# Mutating a minibinder against a PemK/MazF family toxin

The target is a type II toxin-antitoxin system PemK/MazF family toxin from Flammeovirga yaeyamensis.

Target sequence: MLKKYQMYWVDLTPQNNKKNEMTGKERPCVIFENDLILNANGNTVCYAIPITTKVTGNTILGVQLSKLVTGLPQDSEIVLTQMRVISKDRLRDFIISLPKEKQNELDKKMKFMLDI

Starting binder: SDDDDGEEGDKDYAYFSAAELKRDINYIFEGQTSPDAVAVKKLLLQVVDAGPIPPRTLRMRVKALREHYAGNPTILARLMEFRAKAKAKAAAQ

A model of the two together, with the target as the first chain:
Amino acid sequence: MLKKYQMYWVDLTPQNNKKNEMTGKERPCVIFENDLILNANGNTVCYAIPITTKVTGNTILGVQLSKLVTGLPQDSEIVLTQMRVISKDRLRDFIISLPKEKQNELDKKMKFMLDI
Amino acid sequence: SDDDDGEEGDKDYAYFSAAELKRDINYIFEGQTSPDAVAVKKLLLQVVDAGPIPPRTLRMRVKALREHYAGNPTILARLMEFRAKAKAKAAAQ
Repeated sequence: MLKKYQMYWVDLTPQNNKKNEMTGKERPCVIFENDLILNANGNTVCYAIPITTKVTGNTILGVQLSKLVTGLPQDSEIVLTQMRVISKDRLRDFIISLPKEKQNELDKKMKFMLDI
Repeated sequence: SDDDDGEEGDKDYAYFSAAELKRDINYIFEGQTSPDAVAVKKLLLQVVDAGPIPPRTLRMRVKALREHYAGNPTILARLMEFRAKAKAKAAAQ
């Protein structure tokens, strides 16, 4: 069962990729969707926000994550403007649920981005 | 203490039970009141509270903690004990 604020490795390999390297194209992503919709019968997709190691530090639309908190190899940033729909088939290993303070920050910045 | 560091390929192991790992974490860190021990226990519990745990996720979490706490032998010993218990569970499956 998927939940909002869970982080997963996601296979973002383009369909036309000539290479057969599944793990080389994985990126961490945060699930950002209402849990009821996320788990509805017949729903094969979810909204997810990619995470990057190109940390800017001061972005209004970025959420900073330390590698100590996430267990990822590097410090990283949730990039709100890159939110997208992905197939659930592309979800790989679970990483962590965001800590509560990061959930609150993400919500606040998402409300700002979407003007709601 | 050097048998699983980065050389082990991923295998299709069964997920770890969250309840069993939580029990092990609580046992290993019982009475450990230092700020580092409290922080490490909290970070480990955050992973296991999310349900069944993929082996890759547990391995990566332990590796990140070992790297961050490399200067603290007590924490490293606790992390190695936790990993040994997890490996024993995987072998018994």

Every structure and effect on binding described here is computed rather than measured.

## Trial 1

Do Q46->V, A50->L and R56->E improve or worsen binding? The binder's Q46 grazes target I96 and P99, its A50 rests on target F94, and its R56 meets target W9 and forms salt bridges with E26 and D93.

They greatly worsen predicted binding, leaving no reliable pose. A glutamate at 56 could repel the two acidic partners, though the other mutations may share the blame.

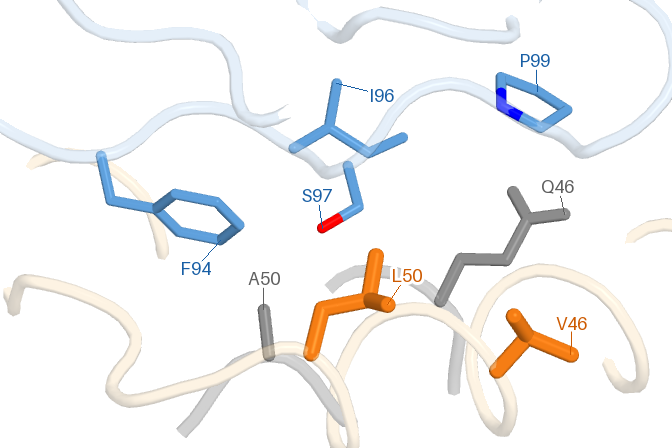
Binder mutations A50->L and Q46->V near target F94, I96, S97 and P99, with old side chains gray, new ones orange and target residues blue. Throughout, dashed lines are the polar contacts of just the one model drawn; the description keeps to bonds found in a majority of the models.

## Trial 2

What is the effect of A90->G, in the binder's fourth helix, where alanine makes no lasting contact with the target?

Neutral: predicted binding is about the same. Glycine makes no lasting contact either, which likely explains the indifference. The parent sequence keeps A90.

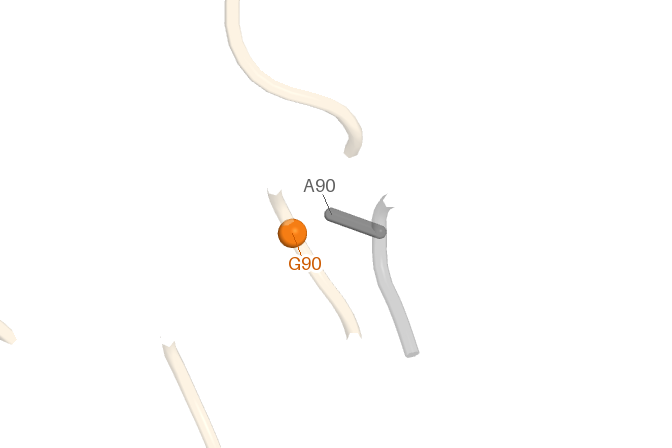
Binder mutation A90->G, with no target residue close enough to draw.

## Trial 3

How does L43->Y compare with the parent sequence? This leucine, in the binder's second helix, leans against target L68.

It falls far short in predicted affinity and has no dependable pose. A rigid ring with a polar tip may fit poorly where two leucines met.

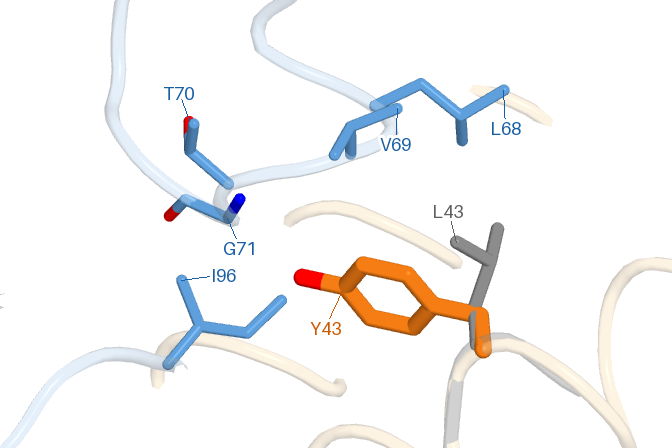
Binder mutation L43->Y beside target L68, V69, T70 and G71.

## Trial 4

Are L43->F, M60->L and L65->M a help or a hindrance? Binder L43 touches target L68, while on the third helix M60 meets target P73 and L65 just reaches target L68.

A large hindrance, by prediction, with no convincing pose. All three swaps stay hydrophobic, so shape is the likelier problem, perhaps again the ring at 43.

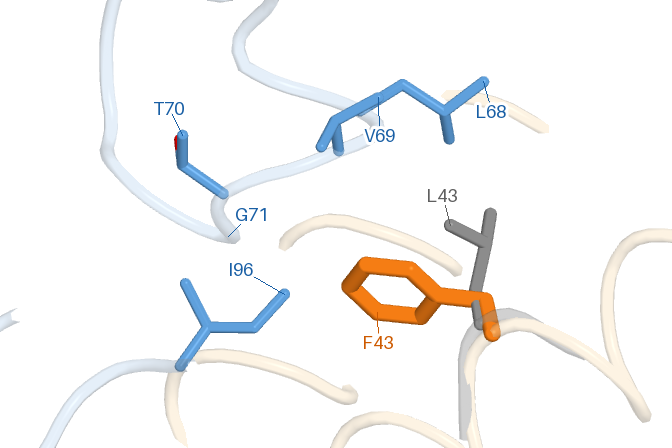
Binder mutation L43->F near target L68, V69 and I96.

## Trial 5

Does binding gain or lose from R56->M, R61->K and Y69->D? Binder R56 pairs with target E26 and D93, R61 hydrogen-bonds to the backbone of target L68 and V69, and Y69 brushes target L68.

It loses heavily in the prediction, and the pose becomes uncertain. Methionine cannot form salt bridges and lysine offers fewer hydrogen-bonding options than arginine, but their effects cannot be separated from the aspartate's.

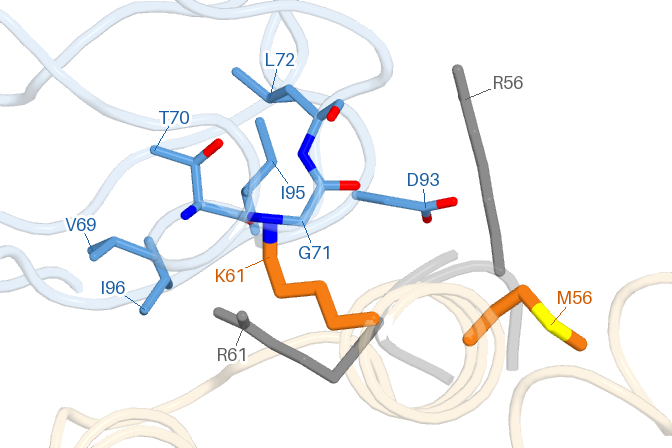
Binder mutations R56->M and R61->K near target V69, G71, D93 and I95.

## Trial 6

How would you characterise L43->W, Q46->S and M60->F? Binder L43 and M60 lie against target L68 and P73 respectively, and Q46 skims target I96 and P99.

Unfavourable: predicted binding suffers, though less than in the earlier losses. No trustworthy pose emerges, and the two large rings may be hard to accommodate.

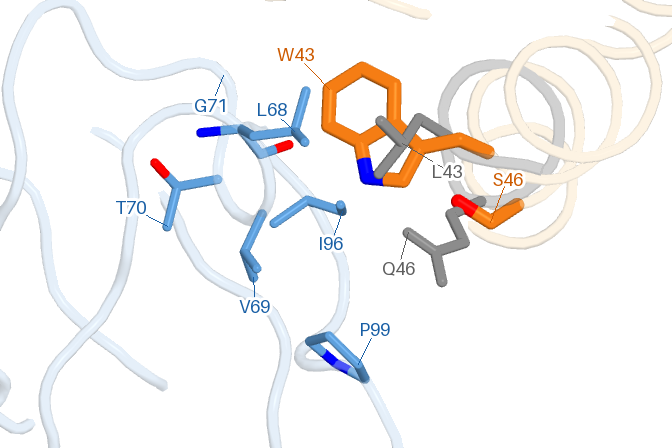
Binder mutations L43->W and Q46->S near target L68, V69, I96 and P99.

## Trial 7

Where does a variant with V47->A, P54->R and R56->K stand against the parent sequence? Binder V47 lightly touches target F94 and I95, the loop residue P54 sits on target D93 and F94, and R56 contacts target W9, E26 and D93.

It far outperforms the parent in predicted affinity and takes its place. The pose shifts: A47 grazes target V69, S97 and P99, R54 lies on target F94, and K56 has no steady partner. Binder K42 gains a salt bridge to target E101, and L43 leaves target L68 for P99 and E101. Binder A50 and T57 lose their packing against target F94 and I95, respectively.

The gain plausibly comes from this new seating, which does without the R56 salt bridges. No one mutation can take the credit.

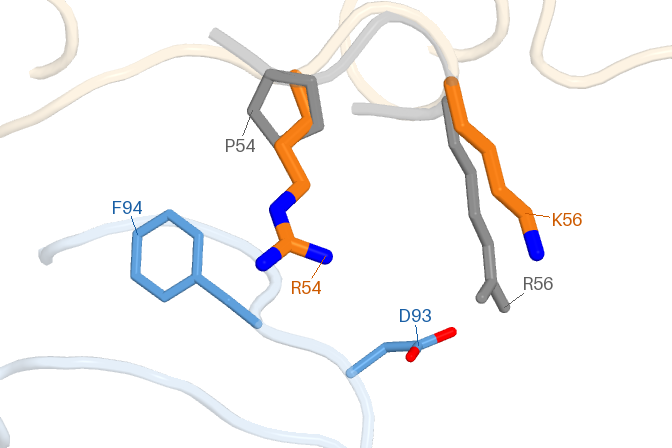
Binder mutations P54->R and R56->K near target D93 and F94.

## Trial 8

What is the verdict on P52->L, A64->Q and E67->K? Binder P52 rests on target F94, A64 nestles against target K67 and L68, and E67 barely reaches target K67.

They are predicted to be a major hindrance, and no pose is reliable. Glutamine may crowd the alanine's spot, the new lysine may repel target K67, or the loop may need its rigid proline.

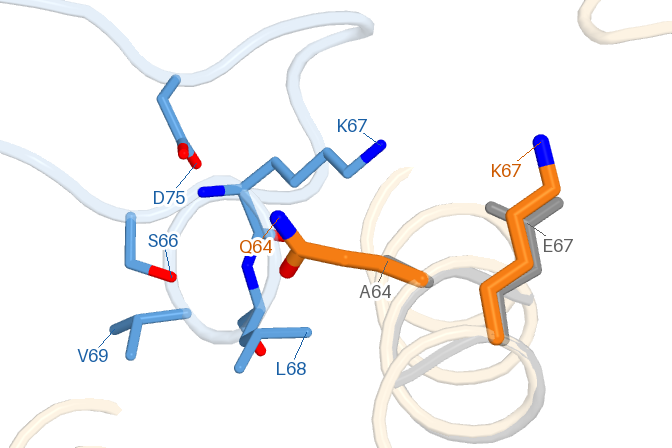
Binder mutations A64->Q and E67->K near target K67, L68 and V69.

## Trial 9

Does Q46->R strengthen or weaken binding? In the shifted pose, binder Q46 lies along target P99, K100 and E101, hydrogen-bonding to the backbone of the last two and to the E101 side chain.

It sharply weakens predicted binding, with no settled pose. Arginine might seem a natural partner for glutamate, but it is longer than glutamine and cannot accept hydrogen bonds with its side chain, so it probably cannot reproduce the network.

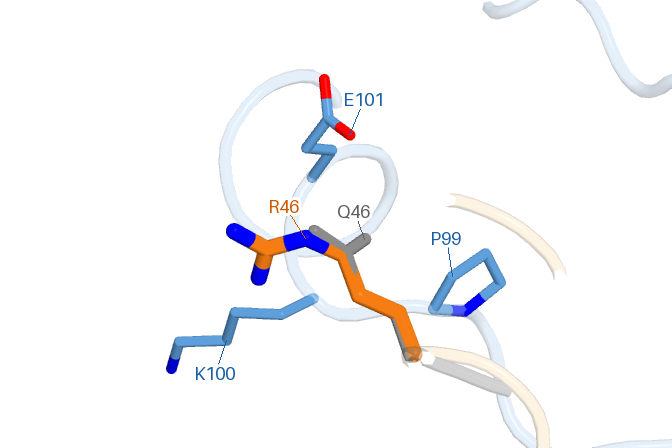
Binder mutation Q46->R beside target P99, K100 and E101.

## Trial 10

What do L43->F, Q46->A and A50->V do together? Binder L43 now fits against target V69, P99 and E101, Q46 hydrogen-bonds to target K100 and E101, and A50 touches target S97.

Modelled binding suffers badly, and the pose is unresolved. Alanine cannot make the glutamine's hydrogen bonds, and extra bulk at 43 and 50 may compound the loss.

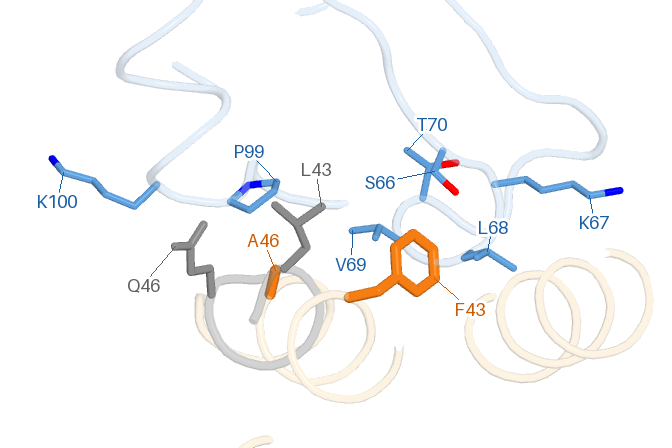
Binder mutations L43->F and Q46->A near target L68, V69, P99 and K100.

## Trial 11

How does Q46->K measure up to the parent sequence, whose glutamine bonds to target K100 and E101?

It falls well behind in predicted affinity, without a credible pose. As with arginine, a positive charge seems to be no substitute for a well-placed amide.

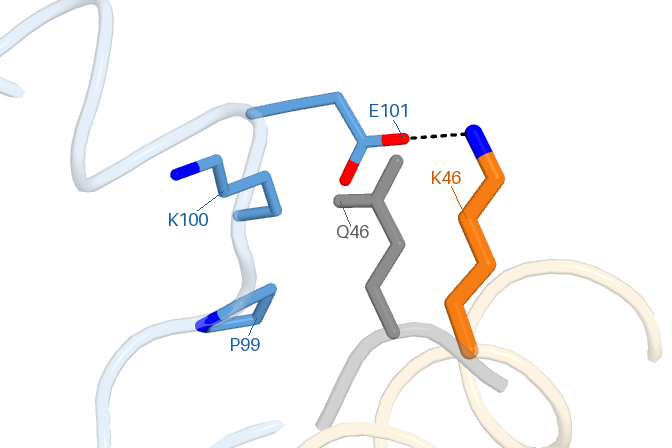
Binder mutation Q46->K beside target P99, K100 and E101.

## Trial 12

Will K42->H, L43->H and R61->Y help, hinder or do neither? Binder K42 forms the salt bridge with target E101, L43 contacts target V69, P99 and E101, and R61 bonds to the backbone of target V69.

They hinder severely, according to the prediction, and leave the pose in doubt. A mostly neutral histidine at 42 would give up the salt bridge, while rings at 43 and 61 may fit poorly.

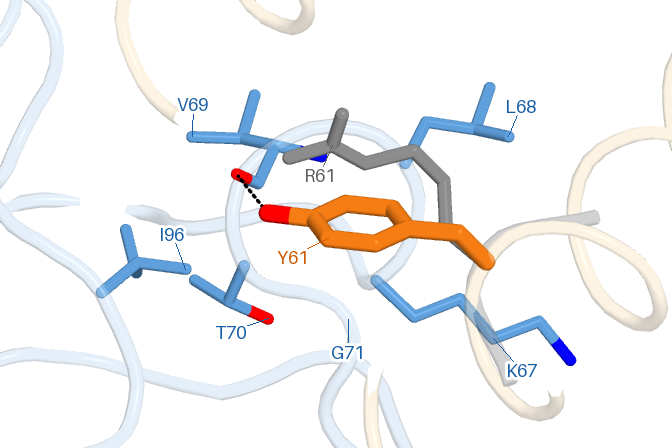
Binder mutation R61->Y near target L68, V69, T70 and G71.

## Trial 13

Is binding better or worse with R61->Q? The binder's arginine donates a hydrogen bond to the backbone of target V69.

Predicted binding is better, and this variant becomes the parent sequence. Glutamine keeps the hydrogen bond and also packs against target V69. The shorter, neutral side chain probably fits this partly hydrophobic spot more snugly.

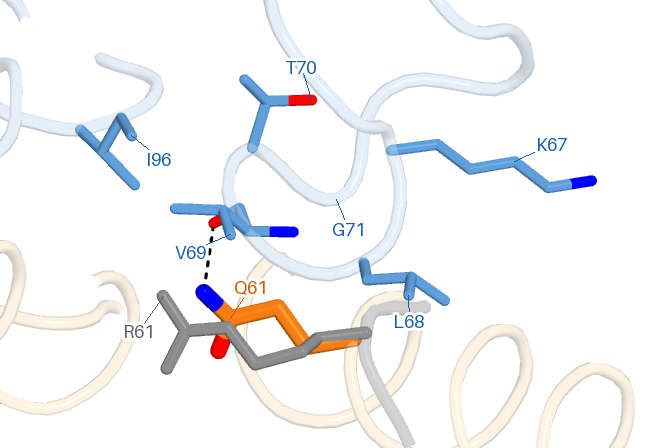
Binder mutation R61->Q near target L68, V69, T70 and G71.

## Trial 14

What effect does V40->F have, given that this second-helix valine touches target L68?

A neutral one: computed binding hardly changes. The ring reaches target S66, L68 and V69, but binder L44 loses its contact with V69, so gain and loss may cancel. The parent sequence keeps V40.

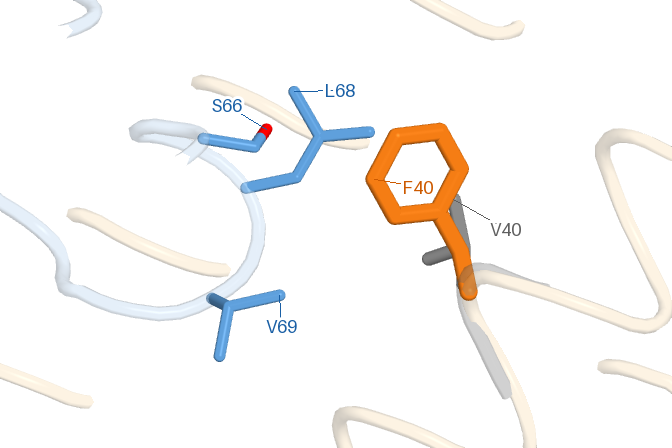
Binder mutation V40->F beside target S66, L68 and V69.

## Trial 15

How does a variant with K42->F, P52->T and K56->L compare? Binder K42 pairs with target E101, P52 lies on target F94, and K56 has no regular contact.

It trails the parent sequence by a wide margin in predicted affinity. F42 and T52 only graze their former partners, and L56 stays unengaged. Binder Q46 loses its packing and side-chain hydrogen bond with target E101, and L44 slips off target V69. A looser hold on E101 is a likely contributor.

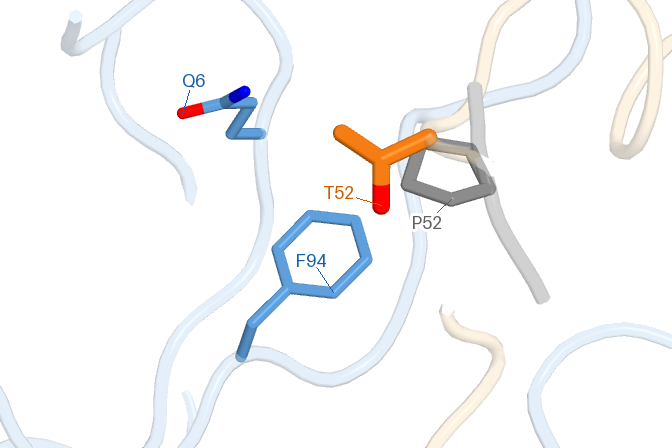
Binder mutation P52->T near target Q6 and F94.

## Trial 16

Are Q46->R, Q61->A and A64->L good or bad for binding? Binder Q46 bonds to target K100 and E101, Q61 bonds to target V69, and A64 sits against target K67 and L68.

They are predicted to be very bad, with no believable pose. Q46->R was damaging alone and may suffice, though alanine at 61 also cannot keep the hydrogen bond.

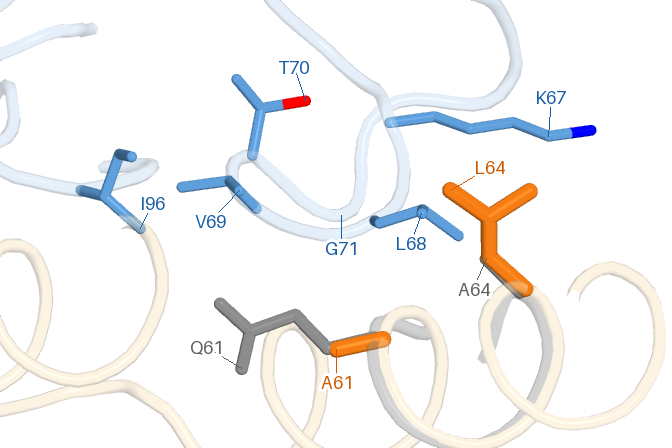
Binder mutations A64->L and Q61->A near target K67, L68, V69 and G71.

## What this target wants

The best design comes from trial 13 and carries V47->A, P54->R, R56->K and R61->Q. Its modelled interface is confident, and its predicted binding far exceeds the starting binder's.

Final sequence: SDDDDGEEGDKDYAYFSAAELKRDINYIFEGQTSPDAVAVKKLLLQAVDAGPIRPKTLRMQVKALREHYAGNPTILARLMEFRAKAKAKAAAQ

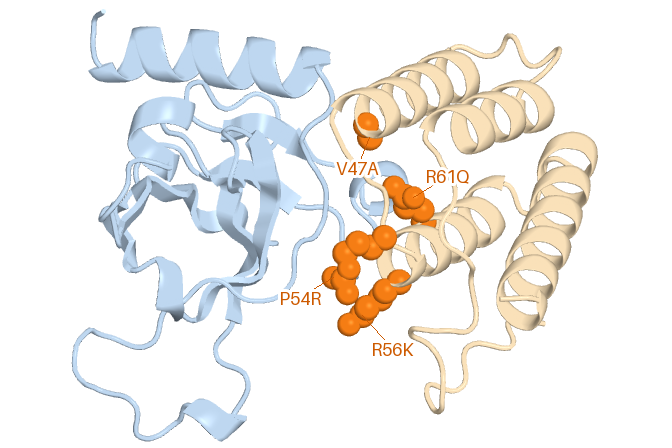
The final complex, with the target pale blue, the binder pale orange and side chains that differ from the start as orange spheres.

The predictions favor a binder that grips two stretches of the target. At target P99 to E101, they favor glutamine at binder position 46 for hydrogen bonds, lysine at 42 for a salt bridge and leucine at 43 for packing. At target K67 to G71, they favor hydrophobic contacts from binder V40, L44, M60, A64 and L65, joined by H68, with glutamine preferred over arginine at 61. Binder P52 and R54 cover target F94, T57 bonds to the backbone of target I95, and A50 meets target S97.

The clearest things to avoid are arginine or lysine at binder position 46 and, in the starting pose, tyrosine at 43. Other rings at 43, larger residues at 50 or 64, and replacements for K42 or P52 also accompany predicted losses, but only alongside other mutations, so those warnings are less certain.